Sequence variants of a nanobody against a CaMKII association-domain protein

The target was a calcium/calmodulin-dependent protein kinase II (CaMKII) association-domain-containing protein.

Target sequence: MKLKSTALALFFVLSTPLAQALEATPYVYRTVAEQPQNLQDREIAGLFDRWNSALQTGNPQAVVSLYAANAVLQPTVSNQVRSTHAQIQDYFEHFMASRPVGQINYREIRHLGPDAAMDSGVYTFTLTAADGKKQQVQARYTFLYERLGGQWKILNHHSSAMPQVQPQLQASH

Starting nanobody binder, numbered sequentially along the chain: QLQLVESGGGLVQAGGSMRLSCAASRNIEFHWVGWHRQAPGKQRELVAKIYGDSTYYADSVKGRFTISRDNTKNTVYLQMNSLKVEDTAVYYCAATGVLNFEPYWGQGTQVTVSS

Structure prediction before any mutation:
Amino acid sequence: MKLKSTALALFFVLSTPLAQALEATPYVYRTVAEQPQNLQDREIAGLFDRWNSALQTGNPQAVVSLYAANAVLQPTVSNQVRSTHAQIQDYFEHFMASRPVGQINYREIRHLGPDAAMDSGVYTFTLTAADGKKQQVQARYTFLYERLGGQWKILNHHSSAMPQVQPQLQASH
Amino acid sequence: QLQLVESGGGLVQAGGSMRLSCAASRNIEFHWVGWHRQAPGKQRELVAKIYGDSTYYADSVKGRFTISRDNTKNTVYLQMNSLKVEDTAVYYCAATGVLNFEPYWGQGTQVTVSS
């Protein structure tokens, strides 16, 4: 007499290729984003280049002048939201001591109308330490731009830390 | 957590000198590090701060006080010369990151300048 196990109910799990694609390799941002080919996108991308050049002047007022009068800055690792030009200037007075140089790794531009656009992605700053050594810090960003009187101004700037620190960004000491 | 420990305070006669030290528990390469003081009945005021070659001094201490740092020891010094009775205060070390603006504070050290 042989006891046979009851027929195993066929477990059907619909594994979707999309779920596996979403769990693929970690997303790593090491390269410089290509300049946009589209002229409208290139105009918006150029606003970061202007901001980045202003950072390198050593003059906080040059940076603050790119922000709208009612702009809001949410810095990467500061608890204090900066919602006045004086508060934004205070931030850049501290930050610019490290002589930051920015570089875009990934960029998505969205046009909200002829006078509004958003630039979102990942950027990397090269910072100069107090002893002169260089270090890189990466963050996710959003710039919201508004054109007023023919001038583009930053209306909102949000920068947030990467949730997962990338070892190669901290090497070189 | 970054911790700051001040030392070097005490009693000194007017015209004398004193050096304060602030030892950090970890790397301060990306911090403004400096000294604030609070005299009895007054608000805490910035005295001096340093980041690399960049320094700041309050007008009341320029030419008398010198701030310096030794990154190999994670230590910042305040050399105080030509001390005056009005320099009497609790001196606090503070560190503020160039990205992170929440200051870390030491416990303070008393400096008393007697006439």

All structures and binding outcomes described here were computed predictions, with no experimental measurements behind them.

In terms of predicted binding, Y to F at position 51 in CDR2 was a step backward from the starting design, which remained the baseline. Y51 had rested against target A97, S98, A129 and A130 and hydrogen-bonded to the backbone of target T128. The variant could not be placed reliably, but phenylalanine lacks only the hydroxyl, suggesting that this bond mattered.

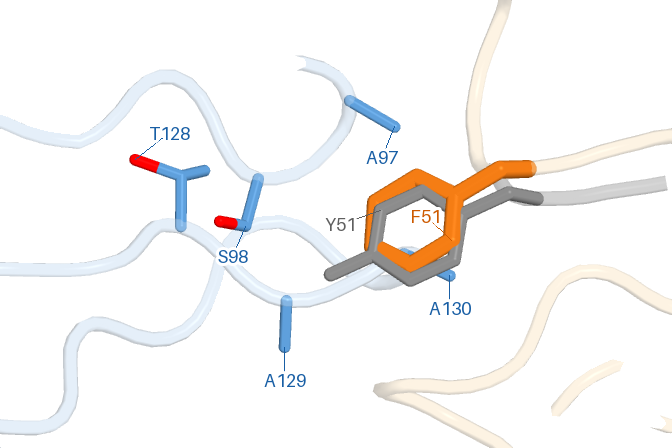
Y to F at position 51 near target A97, S98 and T128, with the old side chain gray, the new one orange and target residues blue. These views use one predicted model apiece and draw its polar contacts as dashes; the discussion ignores those that don't recur across predictions.

For F to L at position 30 in CDR1, the computed result was a gain in binding, and this variant became the baseline. Leucine kept the contacts with target L127, A129 and Q135 and gave up T128, while binder E29 came to lie against target D131. A smaller hydrophobic side chain may have fitted these strands more comfortably.

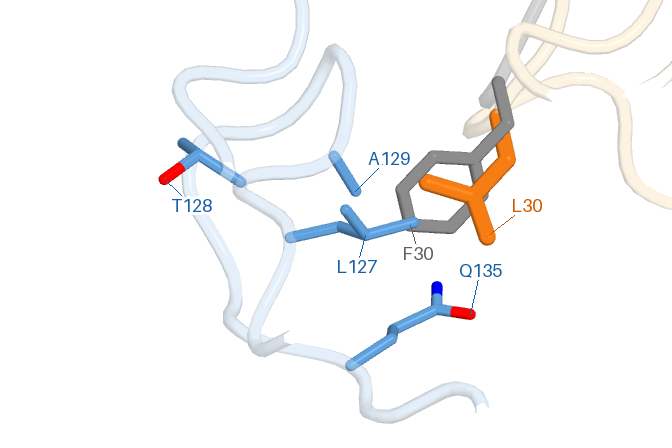
F to L at position 30 beside target L127, T128, A129 and Q135.

The CDR3 variant combining F to R at position 101 with E to Y at position 102 was predicted to be a far worse binder than the baseline. F101 had touched target R82, D90, Y91 and H94, and E102 had touched target N79. The pair made the loop more positive and moved its aromatic ring, but no dependable pose emerged, and neither change could be blamed individually.

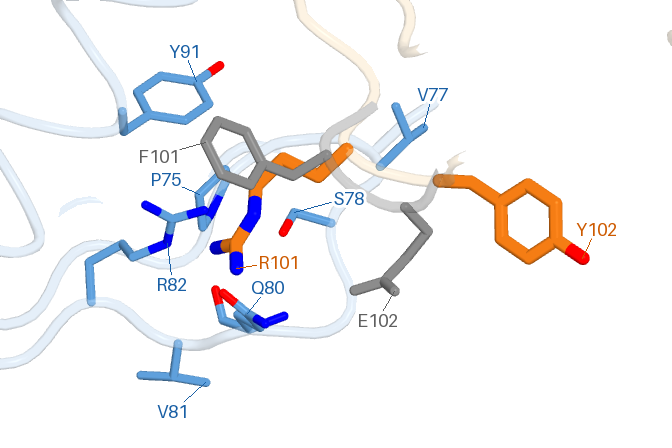
F to R at position 101 and E to Y at position 102, overlaid on the earlier pose near target V77, S78, R82 and Y91.

In modelled binding, W to Y at position 32 in CDR1 was a large step backward. W32 had lain against target helix residues H94 and A97 and hydrogen-bonded to the H94 backbone. The variant's placement was uncertain, but tyrosine probably could not reproduce both the broad face of the indole and the position of its hydrogen-bond donor.

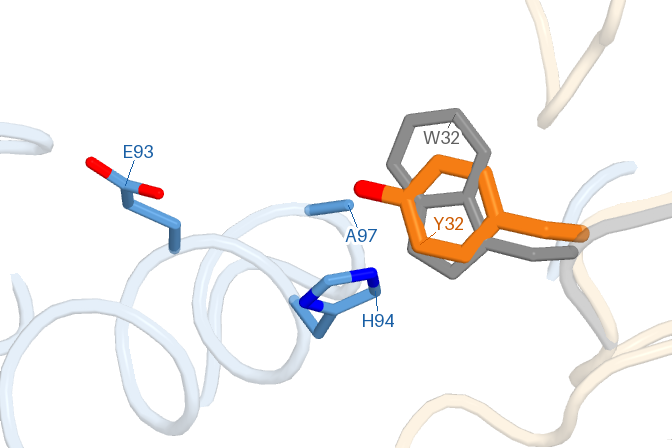
W to Y at position 32 beside target E93, H94 and A97.

For Y to M at position 51, the predicted result was a large loss of binding. The baseline tyrosine had contacted target A97, S98 and A129 and bonded to the T128 backbone. Flexible methionine offers neither a ring nor a hydroxyl, a plausible reason for the loss, although no trustworthy pose was obtained.

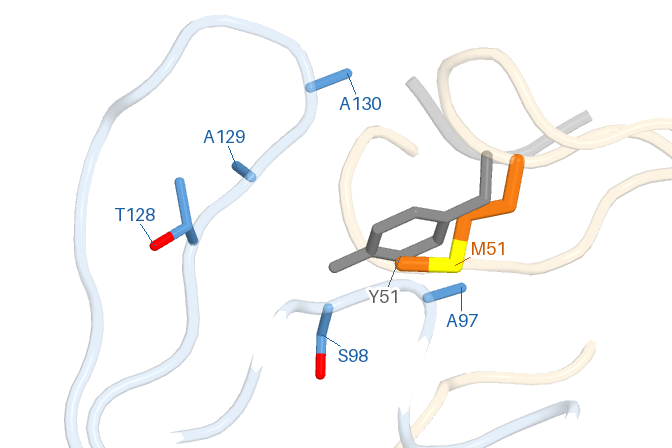
Y to M at position 51 near target A97, S98, T128 and A129.

The variant with Y to L at position 51 was expected to be a far worse binder than the baseline. It too lacked a well-defined pose, and leucine cannot supply the side-chain bond to target T128. Since both aliphatic replacements cost more than phenylalanine had, the ring and the hydroxyl each appeared to contribute.

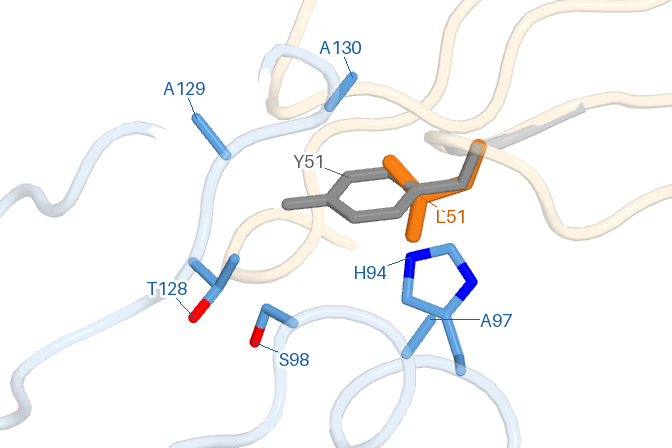
Y to L at position 51, overlaid on the earlier pose near target A97, S98, T128 and A129.

In terms of computed binding, E to G at position 29 in CDR1 together with N to S at position 100 in CDR3 was an improvement, and both were carried forward. G29 preserved the backbone-to-backbone hydrogen bond with target A130 while removing a negative charge from beside target D131. S100 touched target V77, as asparagine had. Relief of charge repulsion was a reasonable explanation, but the two changes were not tested separately.

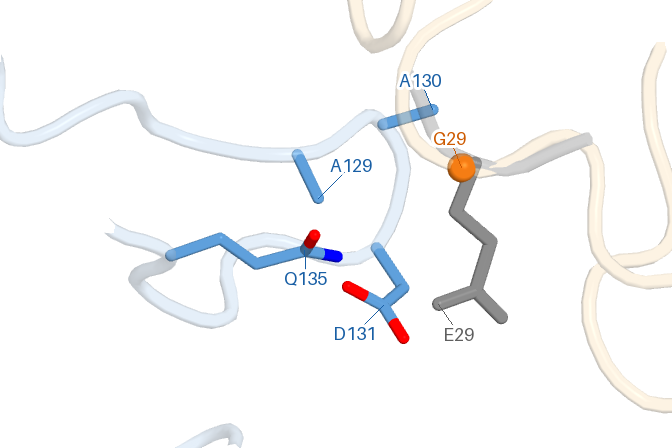
E to G at position 29 near target A129, A130 and D131.

For G to P at position 52 in CDR2 with F to V at position 101, the modelled result was a large loss of binding. G52 had only grazed target A130, whereas F101 had leaned on target S78, R82, Y91 and H94. Proline may have strained CDR2, or valine may have been too short to reach the helix. The variant's pose was too uncertain to distinguish these possibilities.

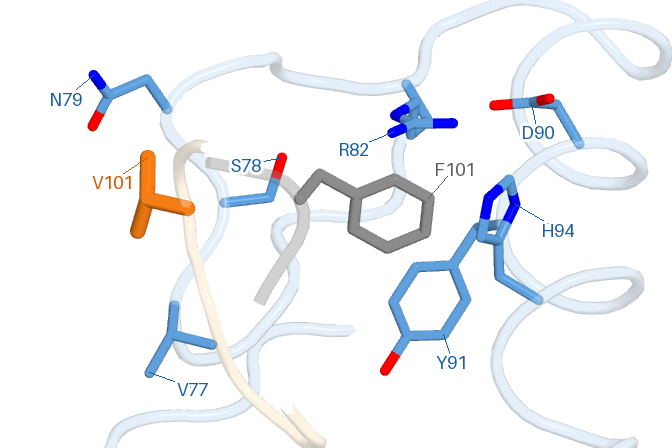
F to V at position 101, overlaid on the earlier pose near target S78, R82, Y91 and H94.

The variant with G to K at position 52 was predicted to be about as good a binder as the baseline and was not adopted. Where glycine had scarcely reached the target, lysine lay along its T128 and A130, and binder N71 gained a hydrogen bond to the target A130 backbone. The site thus had room for a long, flexible side chain, though the added contacts brought no evident benefit.

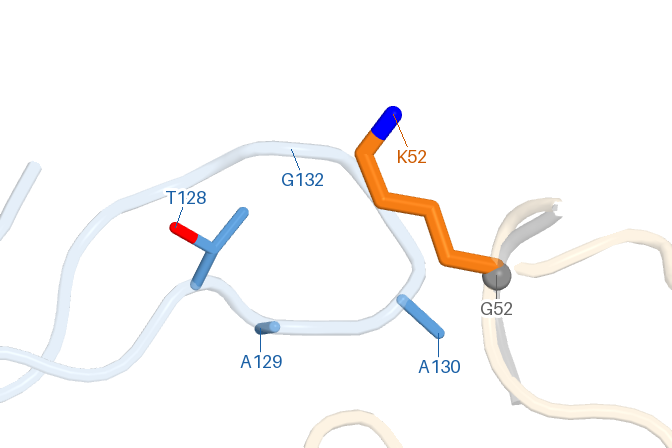
G to K at position 52 beside target T128 and A130.

In predicted binding, G to W at position 52 with S to W at position 100 was a large step backward. W52 spread across target R99, T128, A130 and G132, while W100 kept the contact with target V77. Binder D53 gained a salt bridge with target R99, and binder N71 and F101 gained hydrogen bonds to the backbones of target A130 and V77, respectively. These richer contacts did not explain the loss, which could have come from either tryptophan.

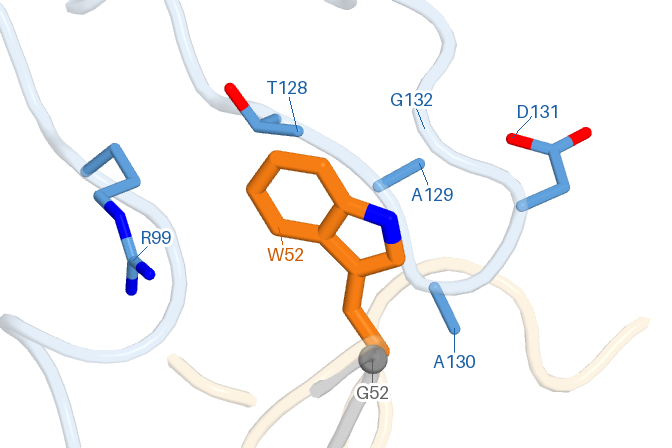
G to W at position 52 near target R99, T128, A130 and G132.

For F to R at position 101 alone, the computed result was rough parity in binding, and phenylalanine was retained. Arginine gave up packing against target S78, R82 and Y91, but stayed against H94, hydrogen-bonded to it and formed a salt bridge with target D90. Binder L99 also gained contacts with target V77 and Y91, and binder S100 bonded to the V77 backbone. These additions may have offset the lost ring and the nearby positive charge of target R82. This cast suspicion on tyrosine at binder position 102 in the earlier pair, although the baseline had since changed.

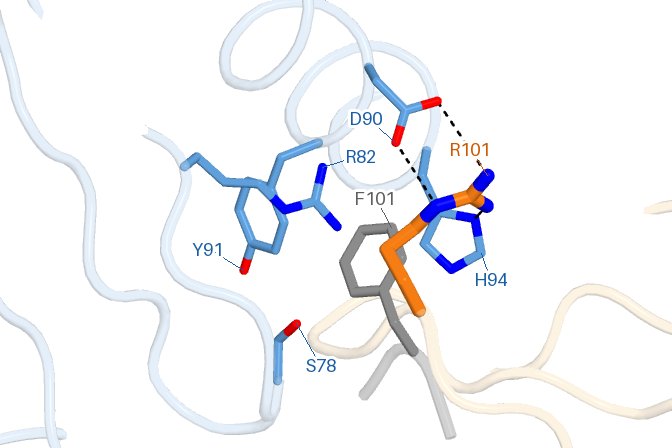
F to R at position 101 near target R82, D90 and H94.

The variant with L to F at position 99 in CDR3 was modelled as a better binder and became the baseline. Leucine had contacted target F95 and V137; phenylalanine kept both and also reached T76, F125 and A139. Binder V98 gained packing against target H94, and binder E102 met target V77 through packing and a backbone hydrogen bond. The larger ring probably filled the mostly hydrophobic space between helix and strands more completely.

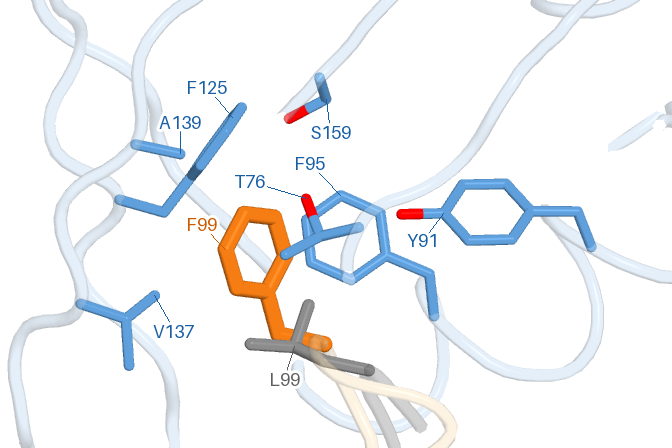
L to F at position 99 among target T76, F95, F125, V137 and A139.

In terms of expected binding, S to T at position 54 in CDR2 was neither a gain nor a loss, and serine stayed. S54 had merely brushed target A97, and threonine made no consistent contact, as might be expected at the edge of an interface.

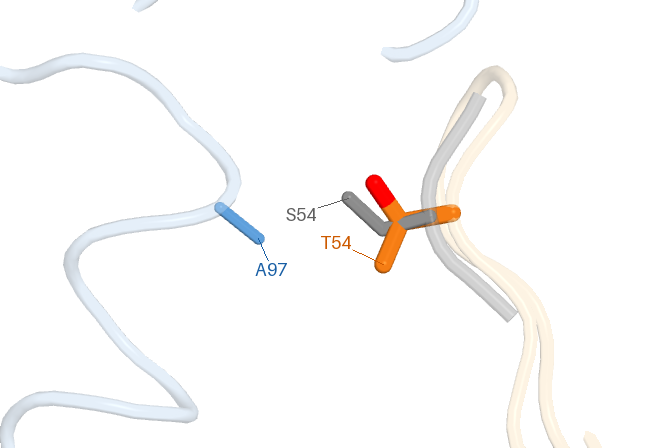
S to T at position 54 near target A97.

For K to R at position 49 in CDR2 with F to L at position 99, the predicted result was a loss of binding. K49 had made no lasting contact, and arginine only skimmed target H94. L99 touched target F95, L127 and V137 but no longer reached T76, F125 or A139. Binder V98 also lost its packing against target H94 and F95, and binder E102 its bond to target V77. The preceding comparison at position 99 pointed to removal of the ring, without excluding an effect of R49.

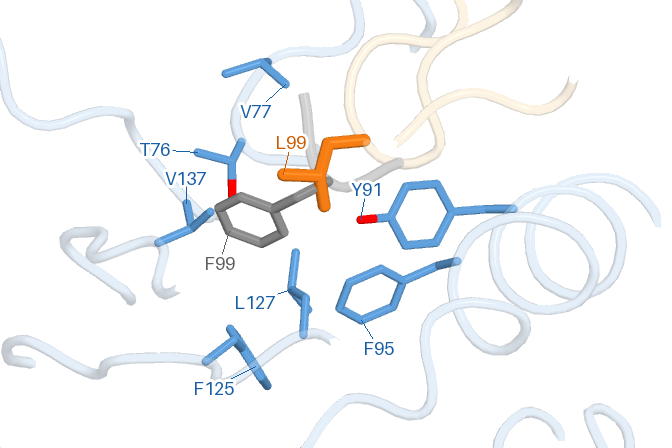
F to L at position 99 among target T76, F95, F125, L127 and V137.

The variant combining G to M at position 52 with E to I at position 102 was computed to be a far worse binder than the baseline. G52 had hardly touched target A130, while E102 had packed against target V77 and paired with its backbone. No reliable pose was found. Because lysine had been tolerated at position 52, disruption of CDR3 by the branched isoleucine seemed plausible, but that change was not isolated.

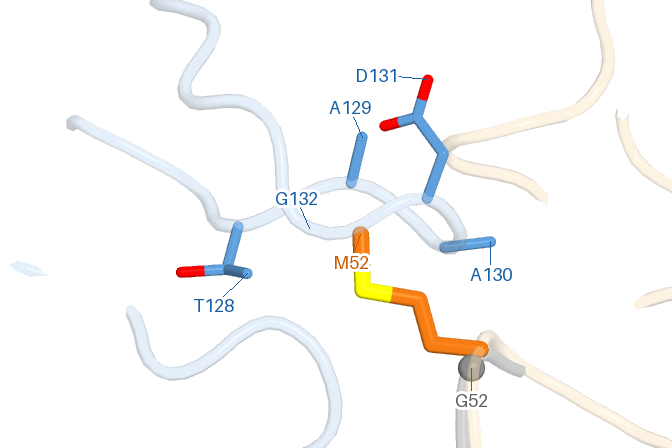
G to M at position 52, overlaid on the earlier pose near target T128, A130 and G132.

In modelled binding, L to F at position 30 was a large step backward. Phenylalanine added target T128 and K134 to leucine's contacts with L127, A129 and Q135. However, binder F99 lost target F125 and A139, and binder V98 lost target H94. Extra bulk in CDR1 may therefore have kept CDR3 from seating fully, consistent with the earlier preference for leucine.

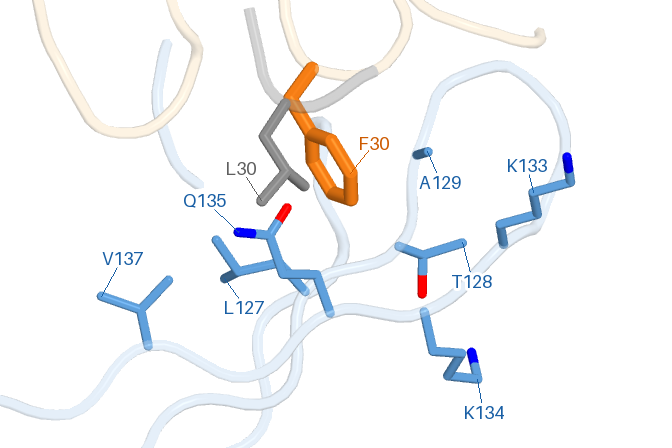
L to F at position 30 beside target L127, T128, A129, K134 and Q135.

For F to T at position 101, the computed result was a loss of binding. F101 had packed against target S78, Y91 and H94 and bonded through its backbone to target V77, whereas threonine only hydrogen-bonded to S78. Binder V98 lost its contacts with target H94 and F95, and binder E102 its bond to V77. Threonine was presumably too short to reach the helix as phenylalanine and arginine had.

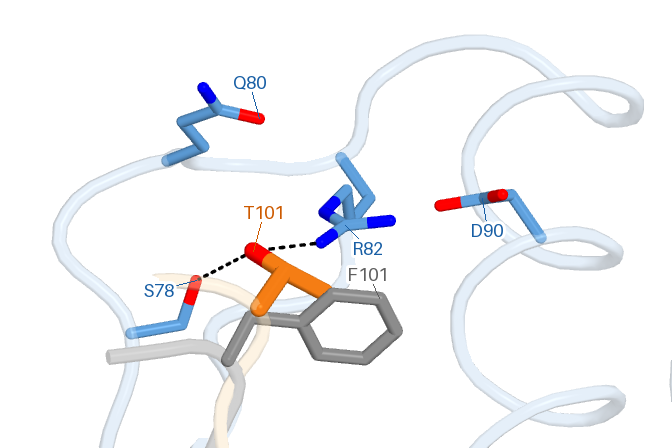
F to T at position 101 near target S78, Q80, R82 and D90, with the old binder overlaid on the new pose.

The best design overall carried E to G at position 29, F to L at position 30, L to F at position 99 and N to S at position 100. It was predicted to bind far better than the starting design, with moderate confidence in the modelled interface.

Final sequence: QLQLVESGGGLVQAGGSMRLSCAASRNIGLHWVGWHRQAPGKQRELVAKIYGDSTYYADSVKGRFTISRDNTKNTVYLQMNSLKVEDTAVYYCAATGVFSFEPYWGQGTQVTVSS

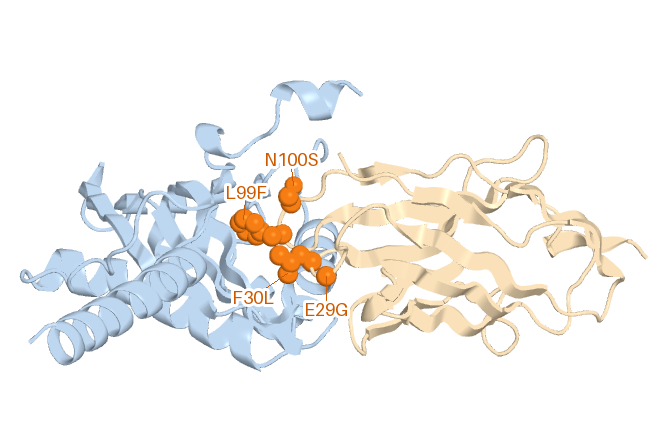
The whole final complex, with the target pale blue, the binder pale orange and side chains that differ from the start shown as orange spheres.

The predictions favored an aromatic ring at binder position 99, set among target F95, F125, V137 and A139, and a side chain at position 101 long enough to reach target H94, either phenylalanine or arginine. Binder W32 and Y51 each supplied a ring against the target helix and a hydrogen bond to the target backbone. Binder T96, G97 and V98 also met H94 but were never varied. In CDR1, leucine was preferred at position 30, and glycine at 29, near acidic target D131, was favored jointly with serine at 100 in CDR3. The predictions argued against replacing binder W32 or Y51, enlarging L30, or shortening F99 or F101. Hydrophobic replacements for binder E102, tryptophan at 100, and proline, tryptophan or methionine at 52 also warranted caution, although each was examined only as part of a pair.